Substitutions in a minibinder for a Sneathiella DUF1801 protein

The target is a DUF1801 domain-containing protein from Sneathiella: MPQYQIENLDIAALYQSYPQNVRHQLLSIRHTIFELSDSSDEIGDIHETLKWGYPSYETKRPKTGTPIRLQWLPKKSQYGVFVHCQTDLIARFRQDHPEQEVDKNRGILFSEKADCPKETIQNFLYQALTYHKSKDNHLSLK

The starting minibinder is: QDEKKEEFLEKARKLWEKAKEAEKTDDEMDQIDFYDRVDELSDDAKELGLLRRYNFMDKLSKQPYSKENLKRIADFLKAFLSQ

All structures and binding effects here are computed predictions, with no experimental measurement behind them.

What does Asp33→Glu + Asp43→Phe + Leu60→Tyr do to the starting binder? The variant underperforms in silico, so the starting design remains the parent, the best design so far. In the parent, Asp33 on helix 2 forms a salt bridge with target Arg106, while Asp43 and Leu60 only graze target Lys63 and Trp52, respectively. The variant cannot be placed reliably on the target, and no single substitution can be blamed.

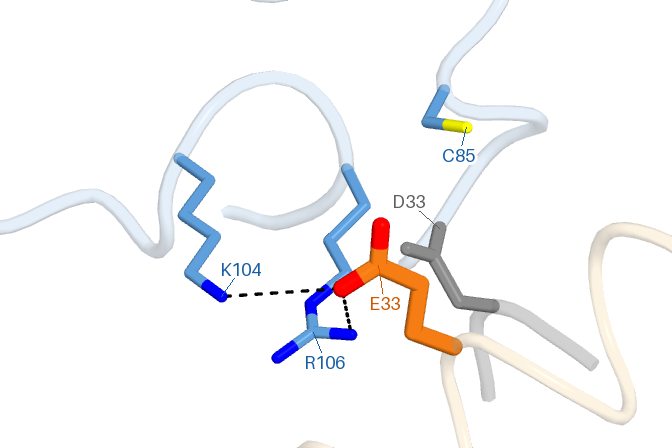
Asp33→Glu is shown with the old side chain in gray, the new one in orange, and target Cys85, Lys104 and Arg106 in blue. In every panel, a dashed line is a polar contact in that particular model; the text goes by what most predictions agree on, which may be fewer bonds.

How does Asp26→Pro + Asp33→Asn fare? The pair is expected to reduce affinity and is dropped. Asp26 lies in a loop with no lasting target contact, whereas asparagine at 33 removes the charge that pairs with target Arg106. Losing that salt bridge is a plausible cause, but the binding mode is uncertain and proline could also strain the loop.

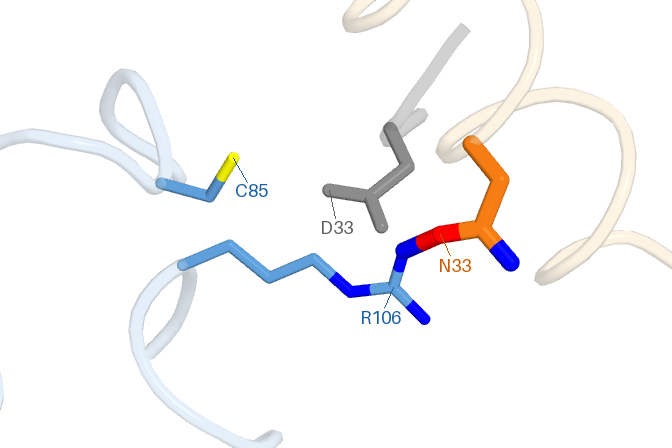
Asp33→Asn is shown with target Cys85 and Arg106.

What follows from Ile32→Tyr + Ser61→Tyr? This variant underperforms in silico, and the parent stays. Ile32 only brushes target Arg69 and Gln71, but Ser61 on helix 3 rests against target Trp52, and their backbones share a hydrogen bond. Such a close approach may leave little room for a ring, though there is no dependable model of the variant to confirm it.

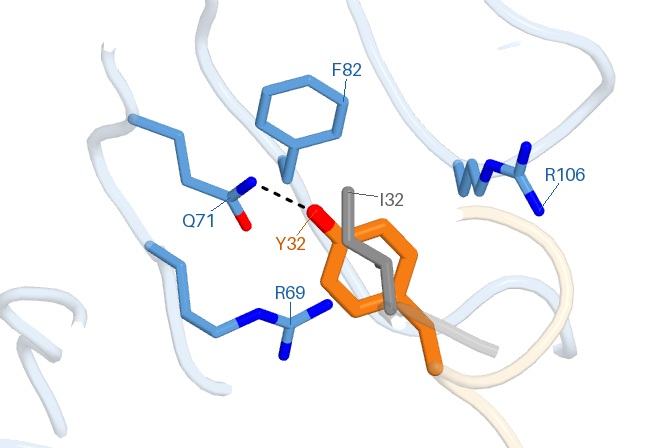
Ile32→Tyr appears with target Arg69, Gln71, Phe82 and Arg106.

Does Met29→Glu + Ile73→Phe change predicted binding? It is expected to reduce affinity and is not kept. Met29 lies against target Leu73, Phe82 and Arg106, and Ile73 on helix 4 touches target Trp52. A charge beside nonpolar residues or extra bulk beside the tryptophan could be responsible, but the variant yields no trustworthy complex.

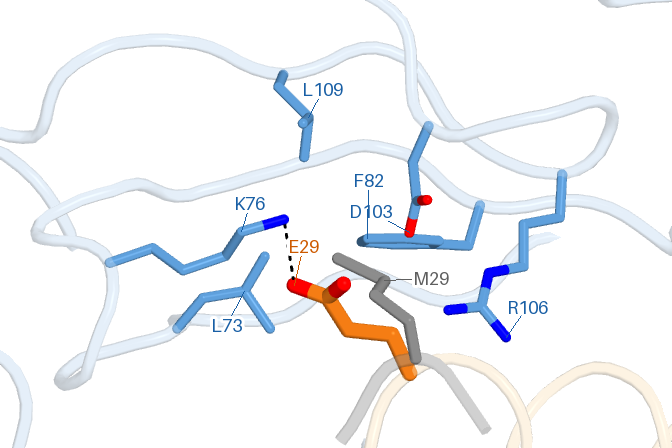
Met29→Glu is drawn with target residues including Leu73, Phe82 and Arg106.

What is the effect of Leu60→Val on helix 3? Predicted affinity is about the same, and the parent is retained. Valine settles against target Trp52, which leucine hardly reaches, and binder Asp43 gains a salt bridge with target Lys63. However, binder Asp39 loses its hydrogen bond to Trp52 and approaches the like charge of target Glu58, so the changes may cancel.

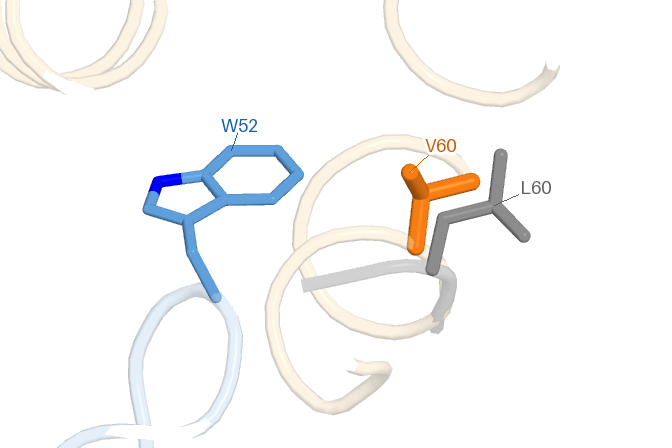
Leu60→Val is shown beside target Trp52.

How does Tyr35→Ile on helix 2 compare with the parent? The two perform about equally in silico, so tyrosine stays. Isoleucine still leans on target Trp52, suggesting that this contact does not require an aromatic ring. Binder Asp36 loses its packing against target His84 at no evident cost.

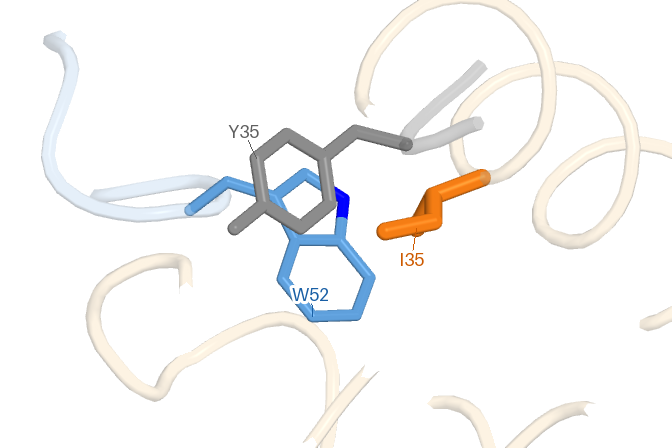
Tyr35→Ile is shown beside target Trp52.

What happens with Asp30→Leu + Asp39→Leu, both on helix 2? The variant underperforms in silico and is set aside. Asp30 sits at the edge of contact with target Arg106, and Asp39 hydrogen-bonds to target Trp52. Leucine side chains offer neither charge nor hydrogen bonding, which may matter at either site, but no clear binding mode emerges.

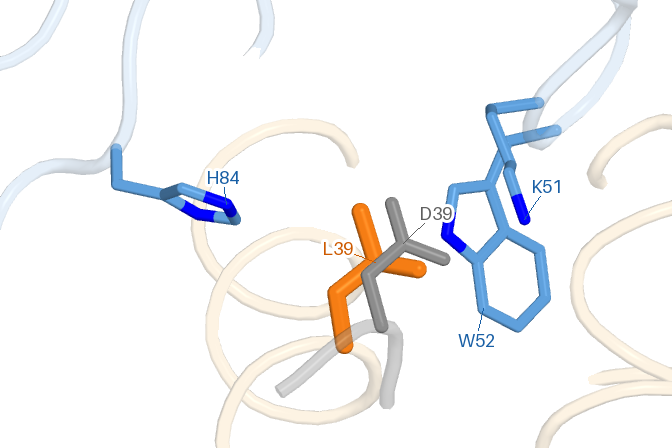
Asp39→Leu appears with target Lys51, Trp52 and His84.

What does Lys62→Gln on helix 3 do? It is expected to leave affinity essentially unchanged and is not adopted. Both side chains merely skim target Leu50. The hydrogen bond from binder Asp39 to target Trp52 disappears again, which suggests that it is dispensable.

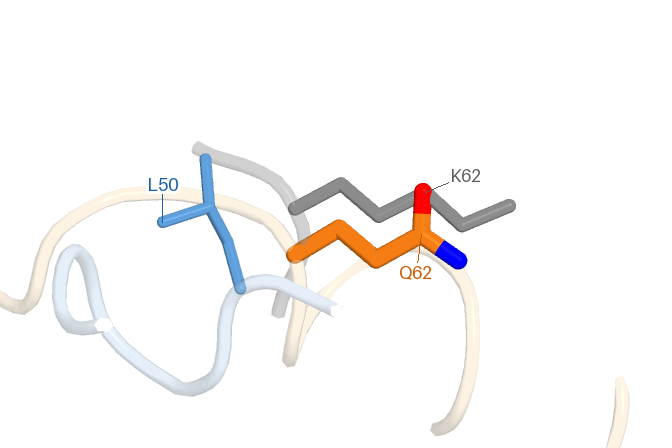
Lys62→Gln is drawn with target Leu50.

How does the binder respond to Met29→Gly, near the start of helix 2? The variant outperforms the parent in silico and replaces it. Glycine gives up methionine's packing against target Leu73, Phe82 and Arg106 but keeps the backbone hydrogen bond to Arg106. Binder Asp27 gains a salt bridge with target Lys104, and binder Glu40 a hydrogen bond to target Gln86. Removing the side chain may let the helix settle into these polar contacts, outweighing a shift in which binder Asp39 loses its bond to target Trp52 and nears target Glu58.

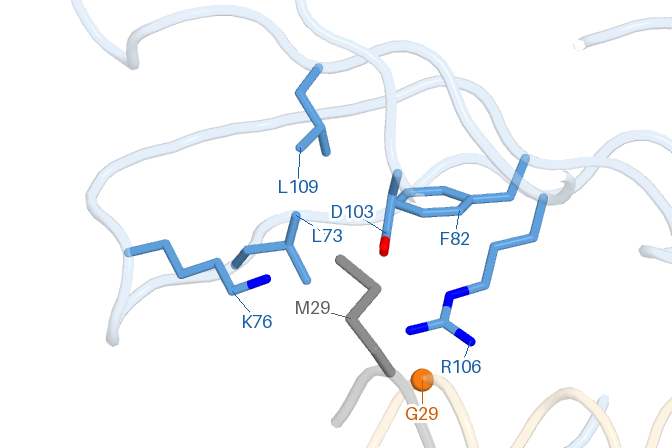
Met29→Gly is shown with target residues including Leu73, Phe82 and Arg106.

With Gly29 in place, what comes of Tyr35→Phe? It is expected to enhance affinity and is carried forward. Phenylalanine keeps both the packing and the backbone hydrogen bond with target Trp52, and binder Tyr65 now meets target Tyr54. Since isoleucine only matched tyrosine in the earlier parent, a ring without a polar hydroxyl may suit this spot especially well.

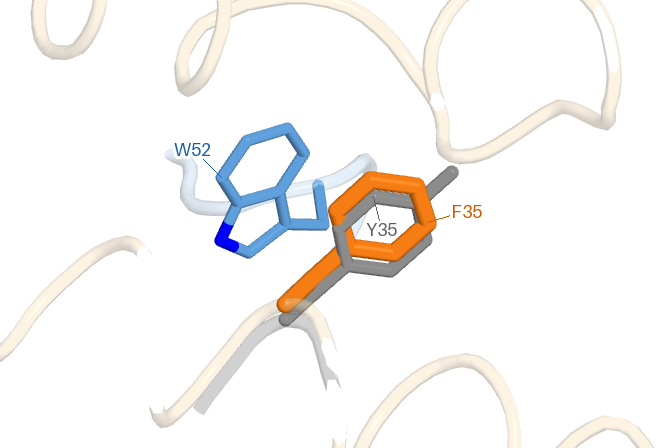
Tyr35→Phe is shown beside target Trp52.

What is the result of Asp36→Glu + Asp39→Tyr + Glu40→Asp along helix 2? The variant outperforms in silico and becomes the parent. The longer Glu36 keeps the salt bridge with target Arg69 and trades packing against target His84 for a hydrogen bond to target Trp52. Tyr39 lies against target Lys51, without the salt bridge that Asp39 makes to it in the outgoing parent. Asp40 holds on to His84 but lets go of target Gln86.

Around Trp52, binder Ile32 gains contact, while Val38 loses its packing and Phe35 its backbone hydrogen bond. Binder Asp58 also loses its salt bridge with Lys51. The rearrangement as a whole appears favorable, but no one substitution can take the credit.

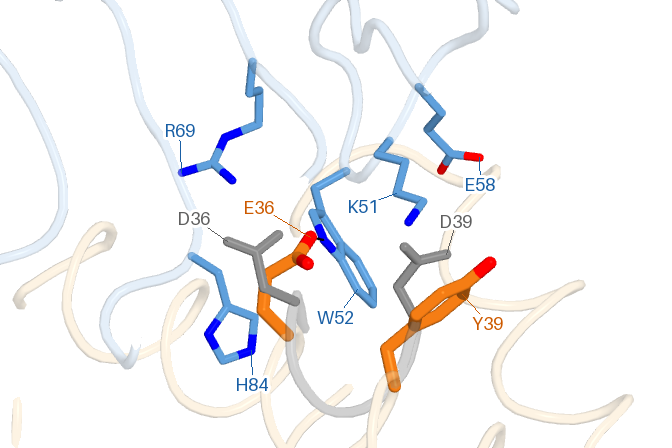
Asp36→Glu and Asp39→Tyr appear with target Lys51, Trp52, Glu58, Arg69 and His84.

Where does Asp33→Val + Glu36→Gln leave the design? It is expected to reduce affinity sharply, and the parent stands. Asp33 nestles against target Cys85 and forms a salt bridge with target Arg106, while Glu36 engages target Arg69 and Trp52. The variant has no reliable bound arrangement, but neutralizing the partners of both arginines is a likely explanation.

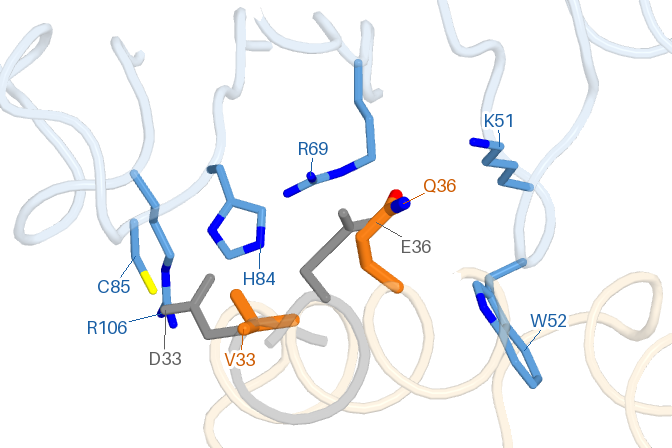
Asp33→Val and Glu36→Gln are drawn with target residues including Trp52, Arg69, Cys85 and Arg106.

How does Ile32→Leu + Asp58→Glu perform? It outperforms the parent in silico, and both substitutions are kept. Leucine at 32 touches target Trp52 and Tyr54 just as isoleucine does, and neither acid at 58 on helix 3 has a persistent target contact. Leucine's shape may fit the rings better, but the contacts do not explain the gain.

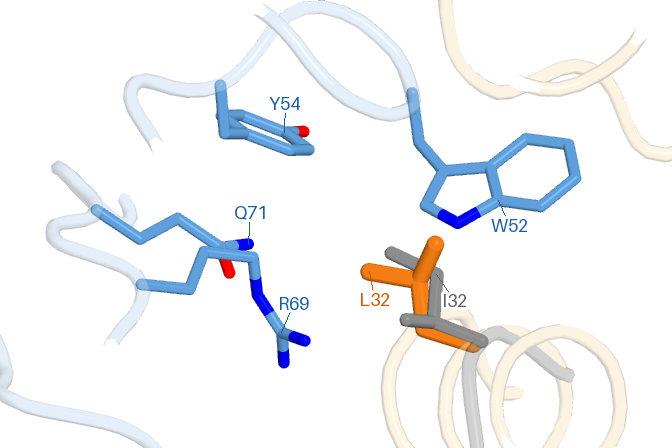
Ile32→Leu is shown with target Trp52, Tyr54, Arg69 and Gln71.

What about Glu17→Gly + Glu47→Asp? The variant is roughly level with the parent in silico and is not carried forward. Position 17 on helix 1 does not engage the target with either residue. On helix 2, shortening Glu47 removes only a glancing contact with target Lys63.

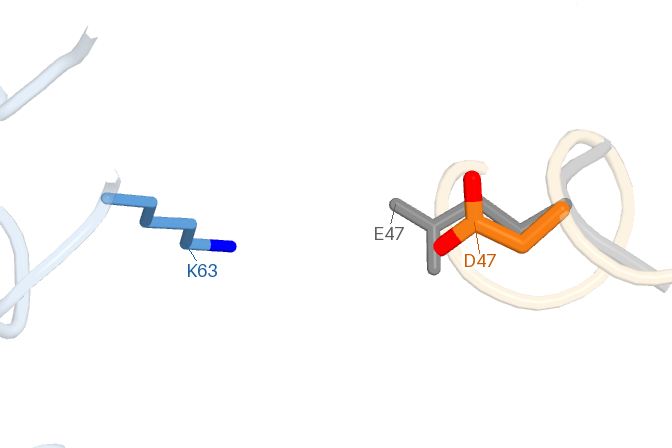
Glu47→Asp appears with target Lys63.

Does Gly29→Asn alter the prediction? Expected affinity stays about the same, so glycine remains. Asparagine preserves the backbone hydrogen bond to target Arg106, rests against that residue, and hydrogen-bonds to target Arg69 and Gln71. Binder Glu28 and Leu32 also gain contact with target Tyr54 and Arg69, respectively. The added contacts bring no clear benefit, perhaps because burying a polar amide costs about as much as its hydrogen bonds return.

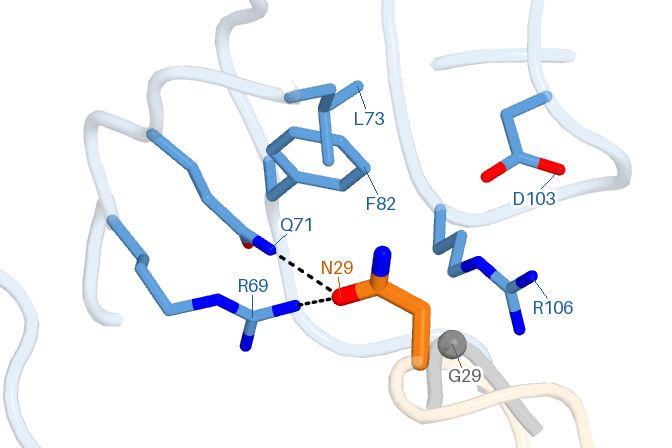
Gly29→Asn is drawn with target residues including Arg69, Gln71 and Arg106.

What does Phe35→Asp + Glu36→Val + Arg37→His do to the parent? The variant underperforms by a wide margin in silico and is discarded. In this parent, Phe35 presses against target Trp52, Glu36 hydrogen-bonds to Trp52 and pairs with target Lys51, and Arg37 lies along target Gln86. Putting a charge at a nonpolar contact and a nonpolar group at a salt bridge probably spoils both, although no credible complex is available to show it.

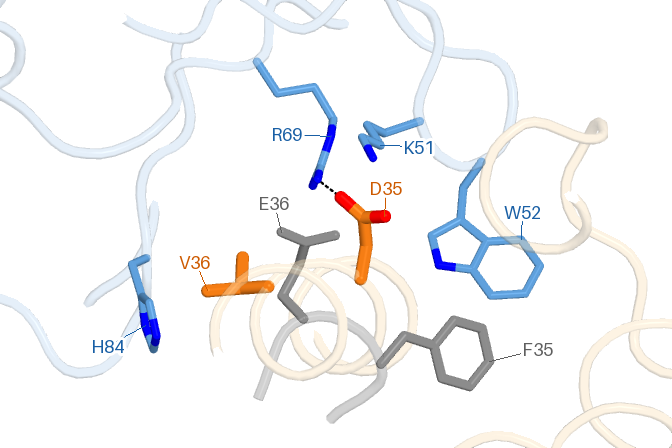
Phe35→Asp and Glu36→Val are shown with target Lys51, Trp52, Arg69 and His84.

How does Glu47→Asp fare by itself? It is expected to reduce affinity, so Glu47 stays. As before, only the faint contact with target Lys63 is lost. The contacts do not explain why the substitution is tolerated alongside Glu17→Gly but not alone, so any lesson about position 47 is tentative.

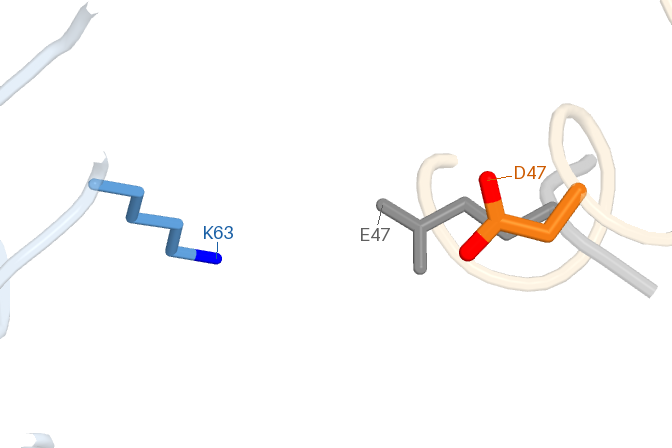
Glu47→Asp is shown beside target Lys63.

What follows from Gly29→Gln + Phe35→Met + Glu36→Ser? The combination is expected to reduce affinity greatly and is not kept. Gln29 retains the backbone bond to target Arg106, adds hydrogen bonds to target Arg69 and Gln71, and touches target Phe82 and Arg106. Met35 still contacts target Trp52, and Ser36 still hydrogen-bonds to it, but the salt bridge from position 36 to target Lys51 is gone. Binder Met57 and Leu60 part from Trp52, while Ile73 meets it and Leu32 meets Arg69. The missing charge and altered packing are plausible causes, though neither is isolated.

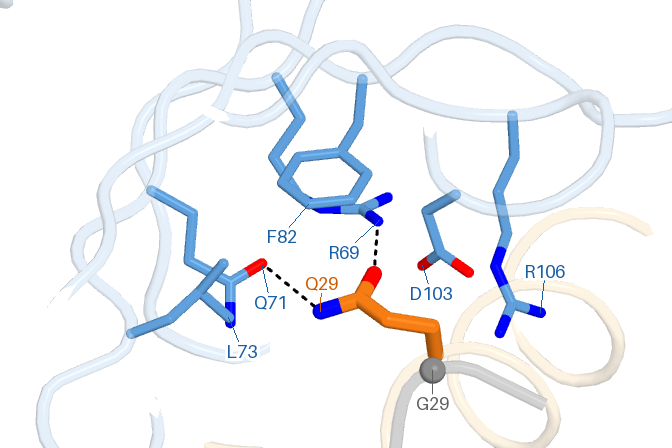
Gly29→Gln appears with target residues including Arg69, Gln71, Phe82 and Arg106.

How does Asp43→His + Glu47→Trp + Ser61→Asp compare? It underperforms heavily in silico, leaving the parent in place. His43 and Trp47 lose the acids' marginal contact with target Lys63. Asp61 keeps the backbone hydrogen bond with target Trp52 but no longer sits against it, and neither does binder Met57. Binder Glu36 shifts from target Lys51 and Trp52 to target Arg69 and His84. A charge at 61 may unsettle the tryptophan's surroundings, though the other substitutions could contribute.

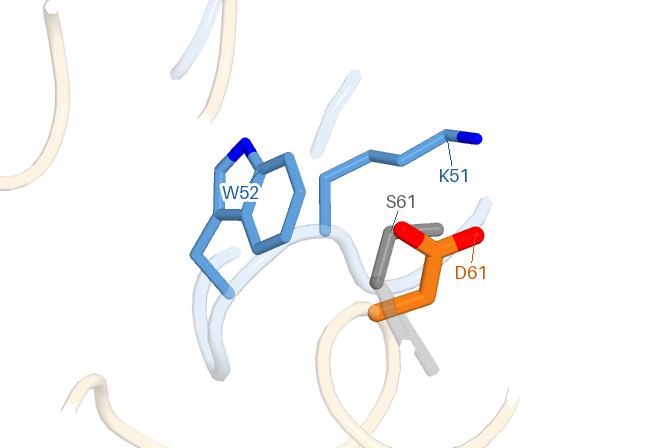
Ser61→Asp is drawn with target Lys51 and Trp52.

The best design overall carries Met29→Gly + Ile32→Leu + Tyr35→Phe + Asp36→Glu + Asp39→Tyr + Glu40→Asp + Asp58→Glu. It far outperforms the starting binder in silico, and its interface is predicted with confidence.

Its sequence is: QDEKKEEFLEKARKLWEKAKEAEKTDDEGDQLDFFERVYDLSDDAKELGLLRRYNFMEKLSKQPYSKENLKRIADFLKAFLSQ

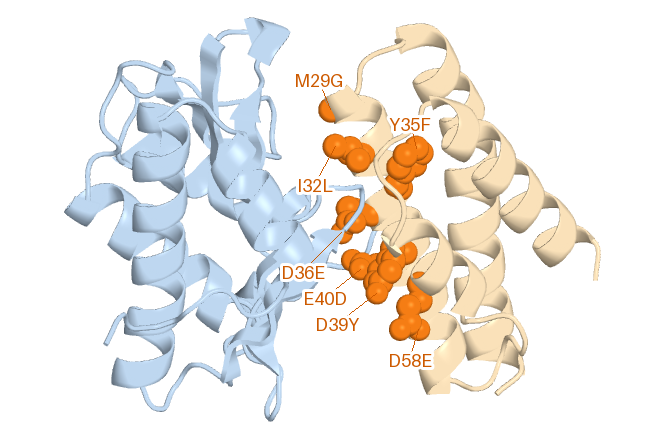
The final complex is shown with the target in pale blue, the binder in pale orange, and side chains that differ from the start as orange spheres.

The predictions favor a binder that gives target Trp52 a largely nonpolar setting. Binder Leu32, Phe35, Met57 and Leu60 supply the packing, while the small Ser61 and the loop residue Tyr65 hydrogen-bond to its backbone. They also favor acids along helix 2 and the preceding loop, facing the target's basic residues: Asp27, Asp30 and Asp33 for target Arg106, Asp30 also for target Lys104, and Glu36 for target Lys51. Binder Tyr39 adds packing against Lys51, Arg37 rests on target Gln86, and Asp40 hydrogen-bonds to target His84. At position 29, glycine is enough for the backbone bond to Arg106, and asparagine does about as well.

The changes to avoid, judging from variants with several substitutions at once, are removing the charge at binder position 33 or 36, putting an acid at 29, 35 or 61, and adding bulk at 61. Extra contacts alone do not assure higher predicted affinity, and the favored designs keep both the packing around target Trp52 and the salt bridges along helix 2.